User: The target is a bacterial MaoC family dehydratase.

Target sequence: MYNAGAKYNIGARFAREDAFNMAEAENKIELDWDALEVGETFEKFEYLLTREMIDTYRKGVMDPEASFPTIAHKVDVRQYNDRYTDAGSVNARCAFHCYNPPEAGKKLTVTAWIADKYLRRGKNYIVTEAVSVDEDGKLIDRVITHELKQPSEVGKKWGG

Starting minibinder: PPPPVIFVDIVANLEKDLRKRRPLDVTVNVNGKKTRKTVPADGSVRIRTKLRPPIHVDIRVRVR

The predicted pose of the binder on its target:
Amino acid sequence: MYNAGAKYNIGARFAREDAFNMAEAENKIELDWDALEVGETFEKFEYLLTREMIDTYRKGVMDPEASFPTIAHKVDVRQYNDRYTDAGSVNARCAFHCYNPPEAGKKLTVTAWIADKYLRRGKNYIVTEAVSVDEDGKLIDRVITHELKQPSEVGKKWGG
Amino acid sequence: PPPPVIFVDIVANLEKDLRKRRPLDVTVNVNGKKTRKTVPADGSVRIRTKLRPPIHVDIRVRVR
């Protein structure tokens, strides 16, 4: 069994863990790819973007001018993982759309959902999407991630 | 104000047996400008750009 995935900026891990301190292990569902519905929306979350979060991100990427810490959150993948258990994933494609740099001291609201699912060469792909908006209604960014998913070893089927 | 900087590291390992890691073909598209690189399976692609928003980045990863 292999482990693989897209690497993301270190700073985002701190921000997500603080914002998502939930009892995730008790509520996760075994992924049933056949039953998965495109359009399924995850629970929206809100967090305060602090100067410390931005500074941590900038240190992590070694760039004091880095302006979009929110793309490092990969919230679409995190919200998926808060709900579903599967045997693992591989990040095959990512898209980031950066509209307005977020500002320290403002609340951000993130909405994420299952944007698509498809088969390619016998492999199961799930597309997640997340949009971040600040408290003034300003669109911050949109992240879209394509991941190859695998069933648990028990009852391996999927693939069509 | 200075243009925003976007920095993303992407590492993907598609091999089930990590001892058989293969190089990755990575295509990066920033606002229509495409760049291709081959990186080790545990390598990363750094995207750093100072364009005026909106900035659209699309990253595709394939195993060679």

Reply: All structures and outcomes here are computed predictions, unchecked by experiment.

User: What is the expected effect on binding of editing the binder's Phe7 to Tyr and Lys50 to Asn?

Reply: Essentially none is expected, so the starting design remains the baseline. Phe7 rests against target Val61 and hydrogen-bonds through its backbone to target Tyr57. In a shifted pose, Tyr7 instead bonds to Val61's backbone and packs against Val61 and Asp63. Asn50 gives up a faint contact with target Glu65.

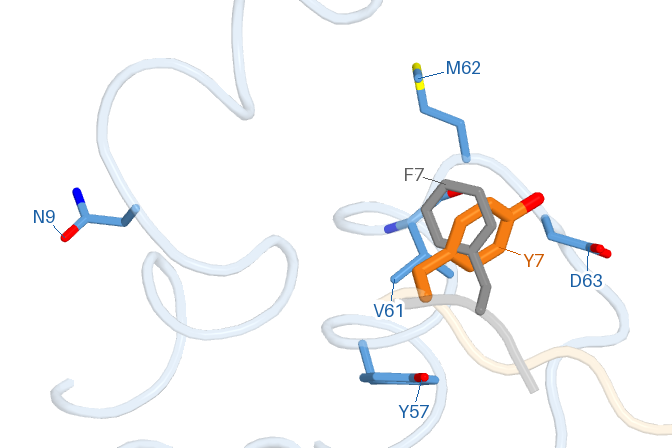
Phe7 to Tyr near target Tyr57, Val61 and Asp63, with the old side chain gray, the new one orange and target residues blue. In every panel, a dashed line is a polar contact in that particular model; the text follows the consensus of the predictions, so the two can differ.

User: True or false: Asp9 to His with Leu14 to Gly would outperform the baseline.

Reply: False, they are predicted to tie, and the baseline stays. His9 loses a slight touch on target Asn9, while loop position 14 only grazes the target with either residue. As the pose shifts, binder Val61 gains packing on target Ala92 and binder Ile59 loses it on target Phe96.

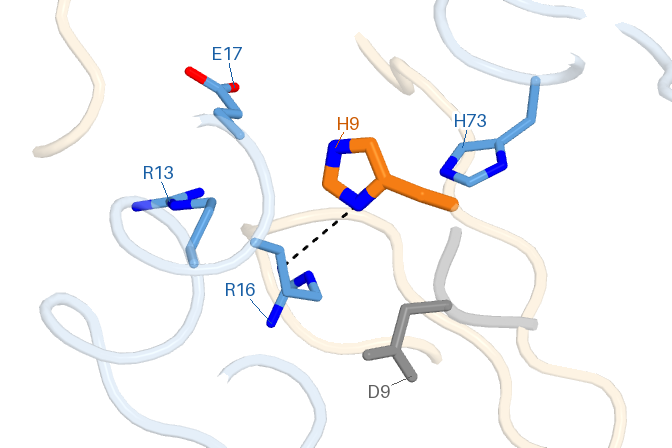
Asp9 to His near target Arg13, Arg16, Glu17 and His73, with the old binder overlaid on the new pose.

User: Rate Arg46 to Lys with Arg60 to Glu.

Reply: Harmful, by prediction, so both are dropped. Arg60 packs against target Arg93 despite their like charges. Glutamate might seem a better partner, but in the shifted pose it forms no salt bridge and scarcely reaches Ala92 and Arg93. Lys46 also loses a light contact with target Val61 and Met62. Either loss could matter.

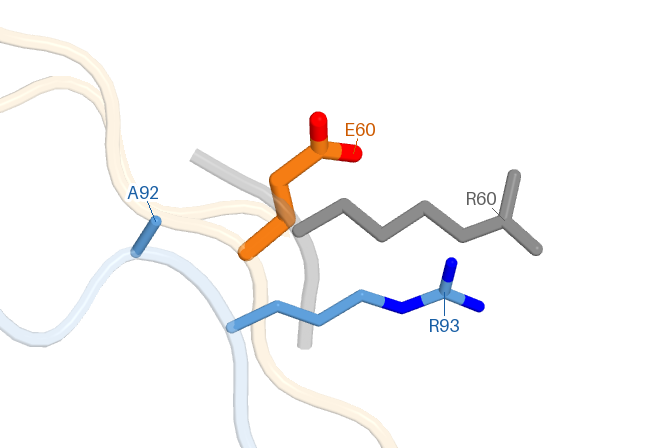
Arg60 to Glu beside target Ala92 and Arg93.

User: Does Leu14 to Phe with Pro53 to Thr raise, lower or preserve binding?

Reply: It lowers predicted binding sharply, and neither edit is kept. Thr53 retains proline's packing on target Tyr99 and adds a hydrogen bond to its backbone. Phe14 makes no steady contact, and the shifted binder loses Ile59's packing on target Phe96. The contacts hardly explain such a drop; proline's rigidity may help shape its loop, or Phe14 may fit poorly.

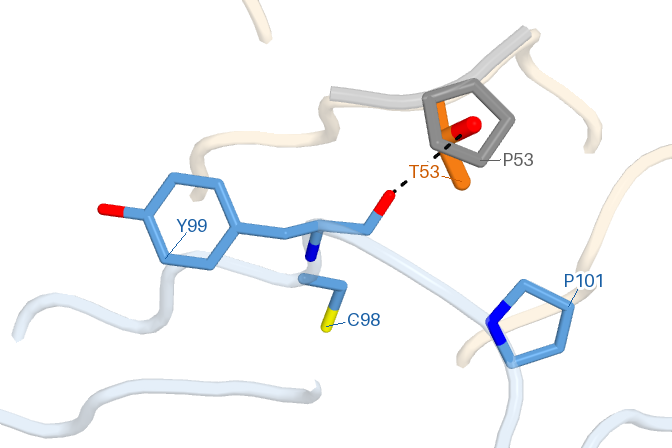
Pro53 to Thr beside target Cys98, Tyr99 and Pro101.

User: What should I expect from Pro4 to Leu with Phe7 to Ile?

Reply: Stronger predicted binding, making this the new baseline. Leu4 packs on target Pro101 as proline does. Ile7 loses the backbone bond to target Tyr57 but packs against target Val61 and Asp63. The pose adjusts: binder Ile6 gains contact with target Phe96 while Ile59 loses it, and binder Arg48 gains a salt bridge to target Glu65. These aliphatic side chains may seat the first strand better, though neither can be credited alone.

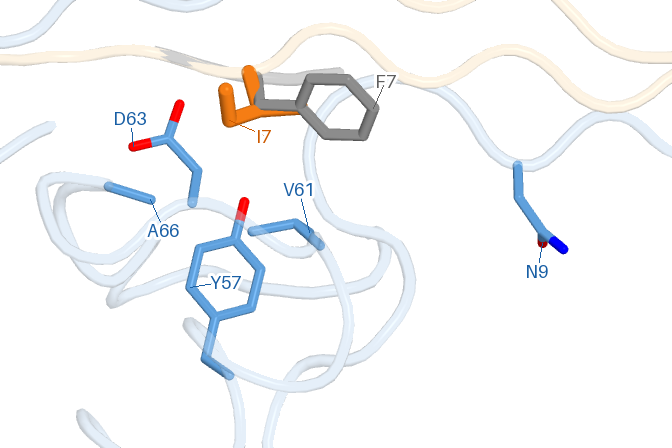
Phe7 to Ile among target Tyr57, Val61, Asp63 and Ala66.

User: True or false: Ala12 to Asn with Val57 to Ile would beat the baseline.

Reply: True, as modelled, and both edits join the baseline. Position 12 has no steady target contact either way. Ile57 keeps valine's backbone pairing and side-chain packing with target Phe96. Isoleucine suits a strand and offers the ring more nonpolar surface, a plausible but unisolated benefit. Meanwhile, binder Ile6 and Ile7 lose their packing on target Phe96 and Val61, respectively.

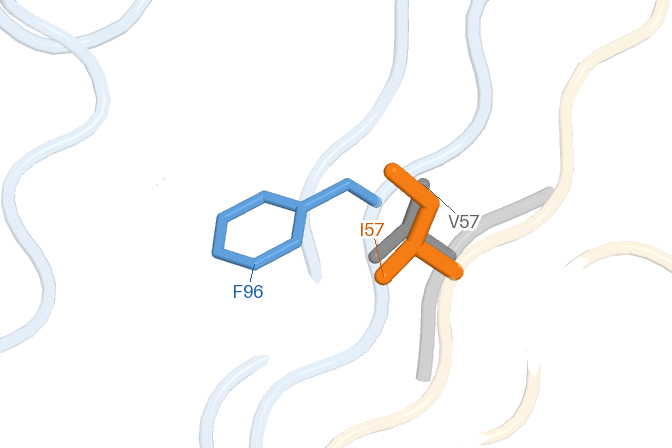
Val57 to Ile against target Phe96.

User: How do you rate Val8 to Ile with Arg19 to Tyr?

Reply: Most likely neutral, so the baseline stands. Ile8 loses valine's contact with target Phe96. In a binder loop, Tyr19 packs on target Val90 and hydrogen-bonds to Gln150, whereas arginine has no steady partner. The gain and loss may cancel, or both may be minor.

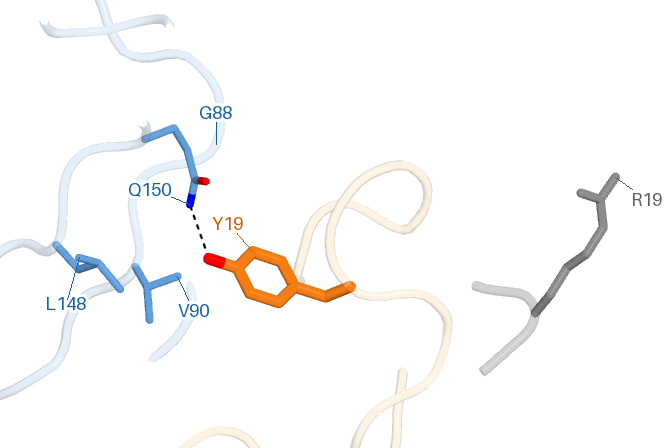
Arg19 to Tyr near target Val90, Leu148 and Gln150, with the old binder overlaid on the new pose.

User: Which way does Leu4 to Phe with Ile57 to Arg move binding?

Reply: Steeply down in the prediction, so both are discarded. The binder takes a different pose. Position 4 leaves target Pro101 for Val90 and Ala92, and Arg57 lies against target Asn91, abandoning the pairing with Phe96. A long, charged side chain probably suits that nonpolar spot badly, though this pair cannot isolate it.

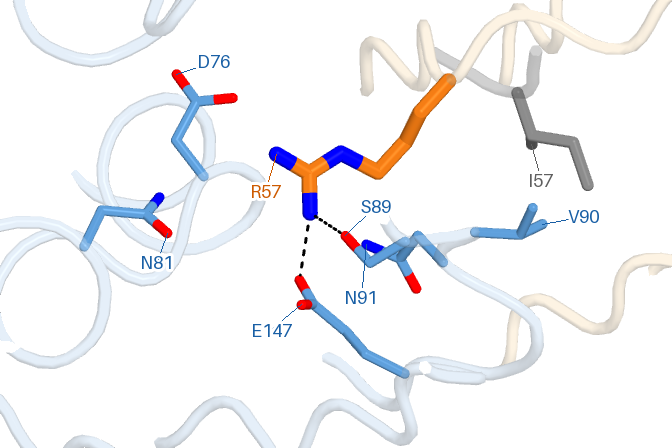
Ile57 to Arg near target Asp76, Asn91 and Glu147, with the old binder overlaid on the new pose.

User: What is the expected effect of Val8 to Thr with His56 to Arg?

Reply: No clear change is expected, and the baseline holds. Arg56 packs on target His97 but lacks histidine's hydrogen bond to it. The more polar Thr8 loses target Phe96, as does Ile57's side chain. The shifted pose may compensate by returning binder Ile6 to Phe96 and Ile7 to target Val61.

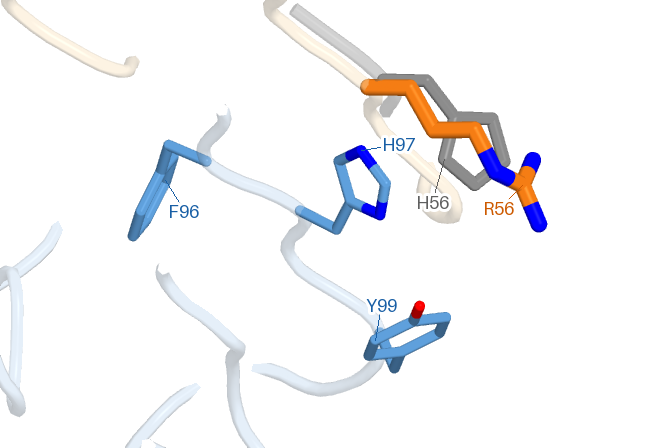
His56 to Arg beside target Phe96, His97 and Tyr99.

User: True or false: Ile10 to Leu with Ile57 to Leu would outperform the baseline.

Reply: False, the prediction is about level, so neither carries forward. Leu10 loses only a glancing contact with target Ala6. Despite a pose shift, Leu57 preserves both backbone pairing and packing with target Phe96, suggesting that this spot accepts aliphatic side chains of different shapes.

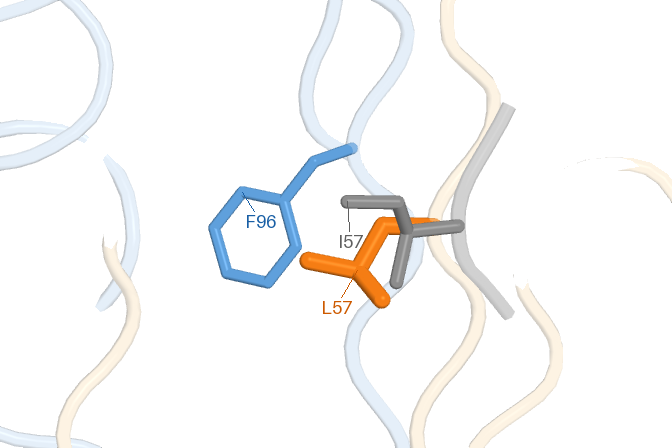
Ile57 to Leu against target Phe96.

User: Rate Leu24 to Val with His56 to Thr.

Reply: Neutral, most likely, leaving the baseline unchanged. Neither residue at position 24 steadily touches the target. Thr56, a polar residue comfortable in strands, both hydrogen-bonds to and packs on target His97, just as histidine does. The binder's ring therefore seems dispensable.

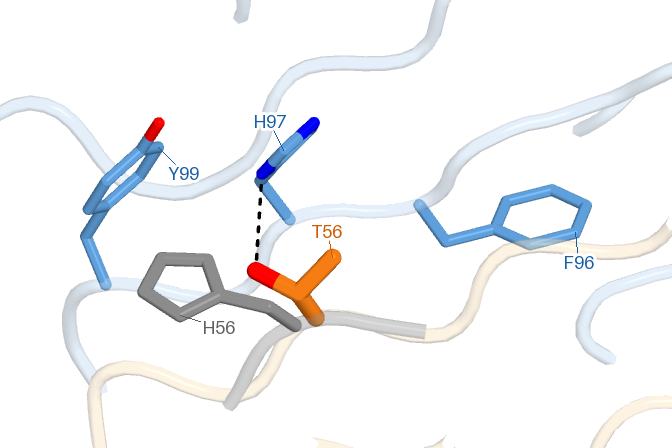
His56 to Thr beside target Phe96, His97 and Tyr99.

User: Does Val8 to Leu with Glu15 to Asp raise, lower or preserve binding?

Reply: It preserves predicted binding, and the baseline stays. Leu8 maintains the packing on target Phe96, and position 15 trades a brush with target Asn3 for packing on Ala6. The shifted pose also brings binder Leu4 and Ile6 against target Phe68, without evident benefit. Position 8 appears tolerant, since variants with and without its Phe96 contact fare alike.

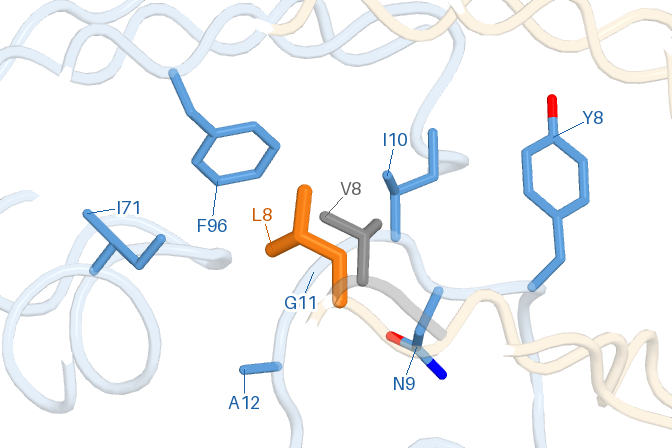
Val8 to Leu among target Tyr8, Ile10, Ile71 and Phe96.

User: What should I expect from Val11 to Asn with Leu14 to Gly?

Reply: About the same predicted binding, so neither is adopted. Val11 only skims target Gly5 and Lys7, whereas Asn11 forms a backbone hydrogen bond with Lys7. Gly14 lightly touches those same target residues, where leucine has no steady contact. Extra contact at this edge seems to add little.

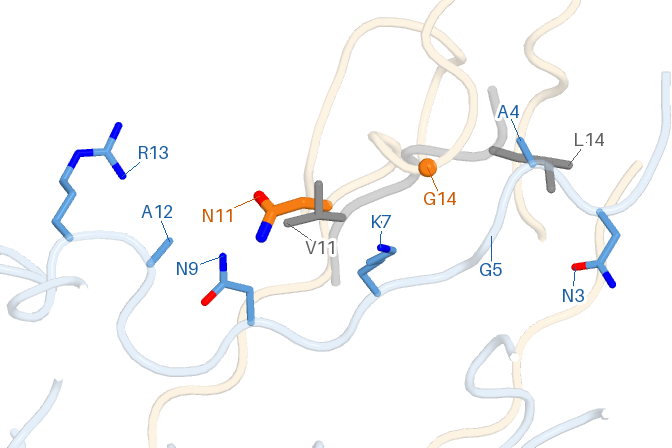
Val11 to Asn and Leu14 to Gly near target Asn3, Gly5 and Lys7.

User: True or false: Asn13 to Tyr with the binder's Val61 to Leu would beat the baseline.

Reply: False, it is predicted to do far worse and is set aside. Binder Val61 packs on target Tyr8 and Ala92 and pairs with Ala92's backbone; Leu61 loses all of this in a different pose. Asn13 just grazes target Asn3 and Lys7, but Tyr13 packs on target Ala92 and Leu148 and hydrogen-bonds to Tyr125. Leucine may fit poorly, or the ring may favor a competing placement.

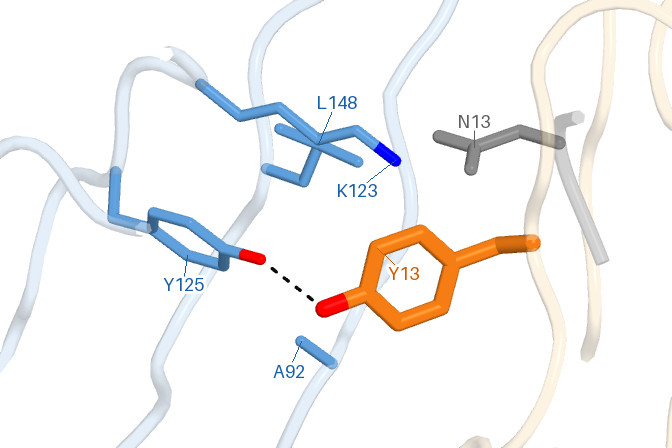
Asn13 to Tyr near target Ala92, Tyr125 and Leu148, with the old binder overlaid on the new pose.

User: How do you rate Val5 to Phe with Ile57 to Val?

Reply: Most likely harmful, so the baseline is retained. Phe5 keeps valine's backbone pairing with target Ser67 and packing on Glu65, but loses Ala66. Binder Ile6 also loses target Cys98, and binder Lys50 its salt bridge to Glu65, despite new contacts from binder Pro2 and Leu4. Val57 still pairs with and packs on target Phe96. The cost could come from bulk at position 5, less nonpolar surface at 57, or both.

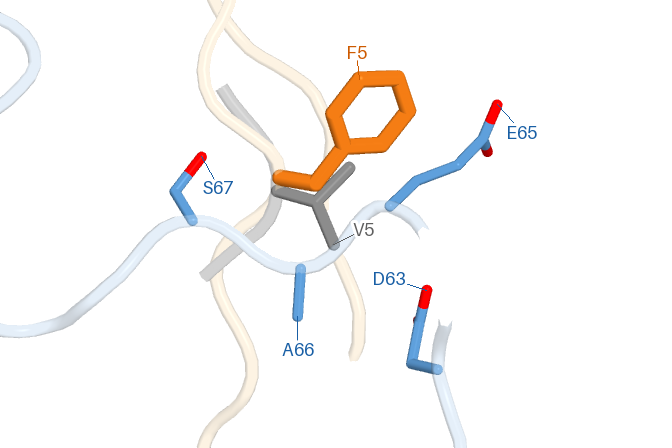
Val5 to Phe beside target Glu65, Ala66 and Ser67.

User: Which way does Leu4 to Phe with Glu15 to Asp move binding?

Reply: Neither way appreciably, as computed, so the baseline stands. Phe4 keeps leucine's contact with target Pro101 and extends across Tyr99 and Asn100, while Asp15 loses a faint touch on target Asn3. Since Phe4 is tolerated here, Arg57 becomes the likelier cause of the large drop when those two are combined.

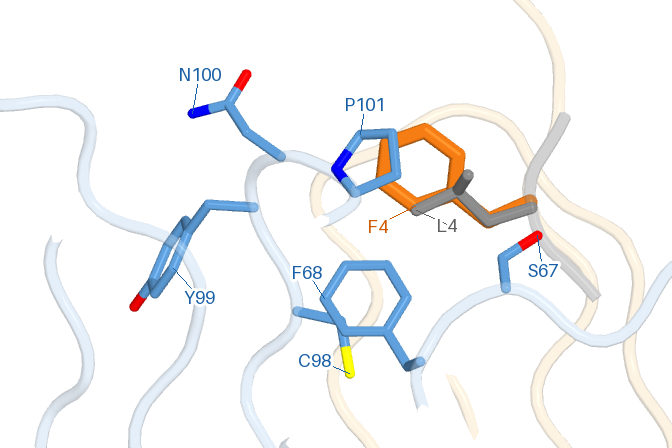
Leu4 to Phe beside target Tyr99, Asn100 and Pro101.

User: What is the expected effect of Asn13 to His with Glu15 to Leu?

Reply: Much weaker binding is expected, and both are dropped. Both original residues barely reach target Asn3. In a different pose, His13 packs on target Ala92, Tyr125 and Leu148 and hydrogen-bonds to Tyr125, while Leu15 meets target Trp158. His13 lands much where Tyr13 does, suggesting that a ring here encourages a poorer arrangement, although neither is tried alone.

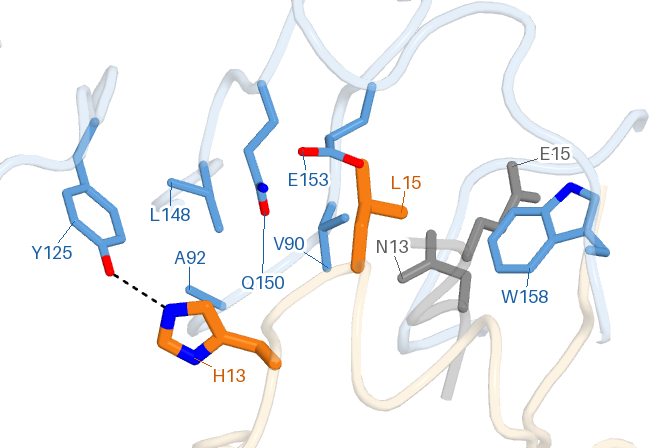
Asn13 to His and Glu15 to Leu near target Ala92, Tyr125, Leu148 and Trp158, with the old binder overlaid on the new pose.

User: Which design comes out best?

Reply: The one carrying Pro4 to Leu, Phe7 to Ile, Ala12 to Asn and Val57 to Ile. It is predicted to bind far better than the start, with a confidently modelled interface.

Final sequence: PPPLVIIVDIVNNLEKDLRKRRPLDVTVNVNGKKTRKTVPADGSVRIRTKLRPPIHIDIRVRVR

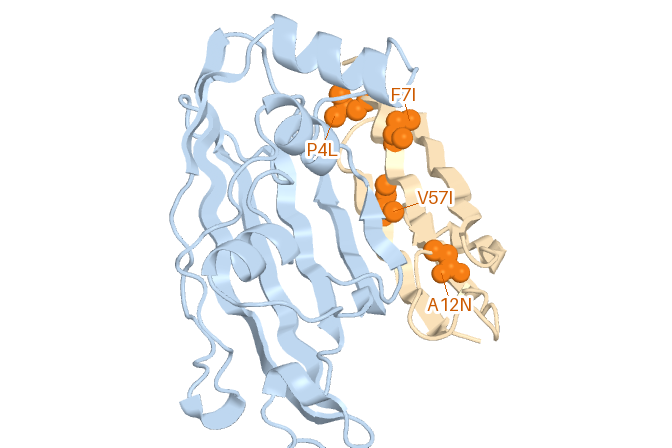
The final complex, with the target pale blue, the binder pale orange and side chains that differ from the start as orange spheres.

User: What does this target want from a binder?

Reply: The predictions favor pairing along an exposed target strand: binder Ile55, Ile57, Ile59 and Val61 make backbone hydrogen bonds to target Cys98, Phe96, Cys94 and Ala92. Aliphatic side chains suit these positions, particularly isoleucine or leucine at 57 against Phe96. Between them, histidine or threonine at 56 bonds to target His97, and Asp58 forms a salt bridge with target Arg93.

On the binder's first strand, the favored design has a hydrophobic residue at 4 against target Pro101, compact Val5 pairing with target Ser67, Ile6 against target Cys98, and isoleucine at 7. Binder Pro53 and Pro54 rest on target Tyr99, Arg46 bonds to target Val61's backbone, and positive Arg48 and Lys50 meet the acidic patch of target Asp63 and Glu65.

The predictions argue most against arginine at 57 and rings at 13, which accompany a different pose. Phe5, Phe14, Leu15, Lys46, Thr53, Glu60 and Leu61 in the binder also warrant caution, though each appears only alongside another edit. Added peripheral contacts bring little predicted benefit, so preserving the strand pairing comes first.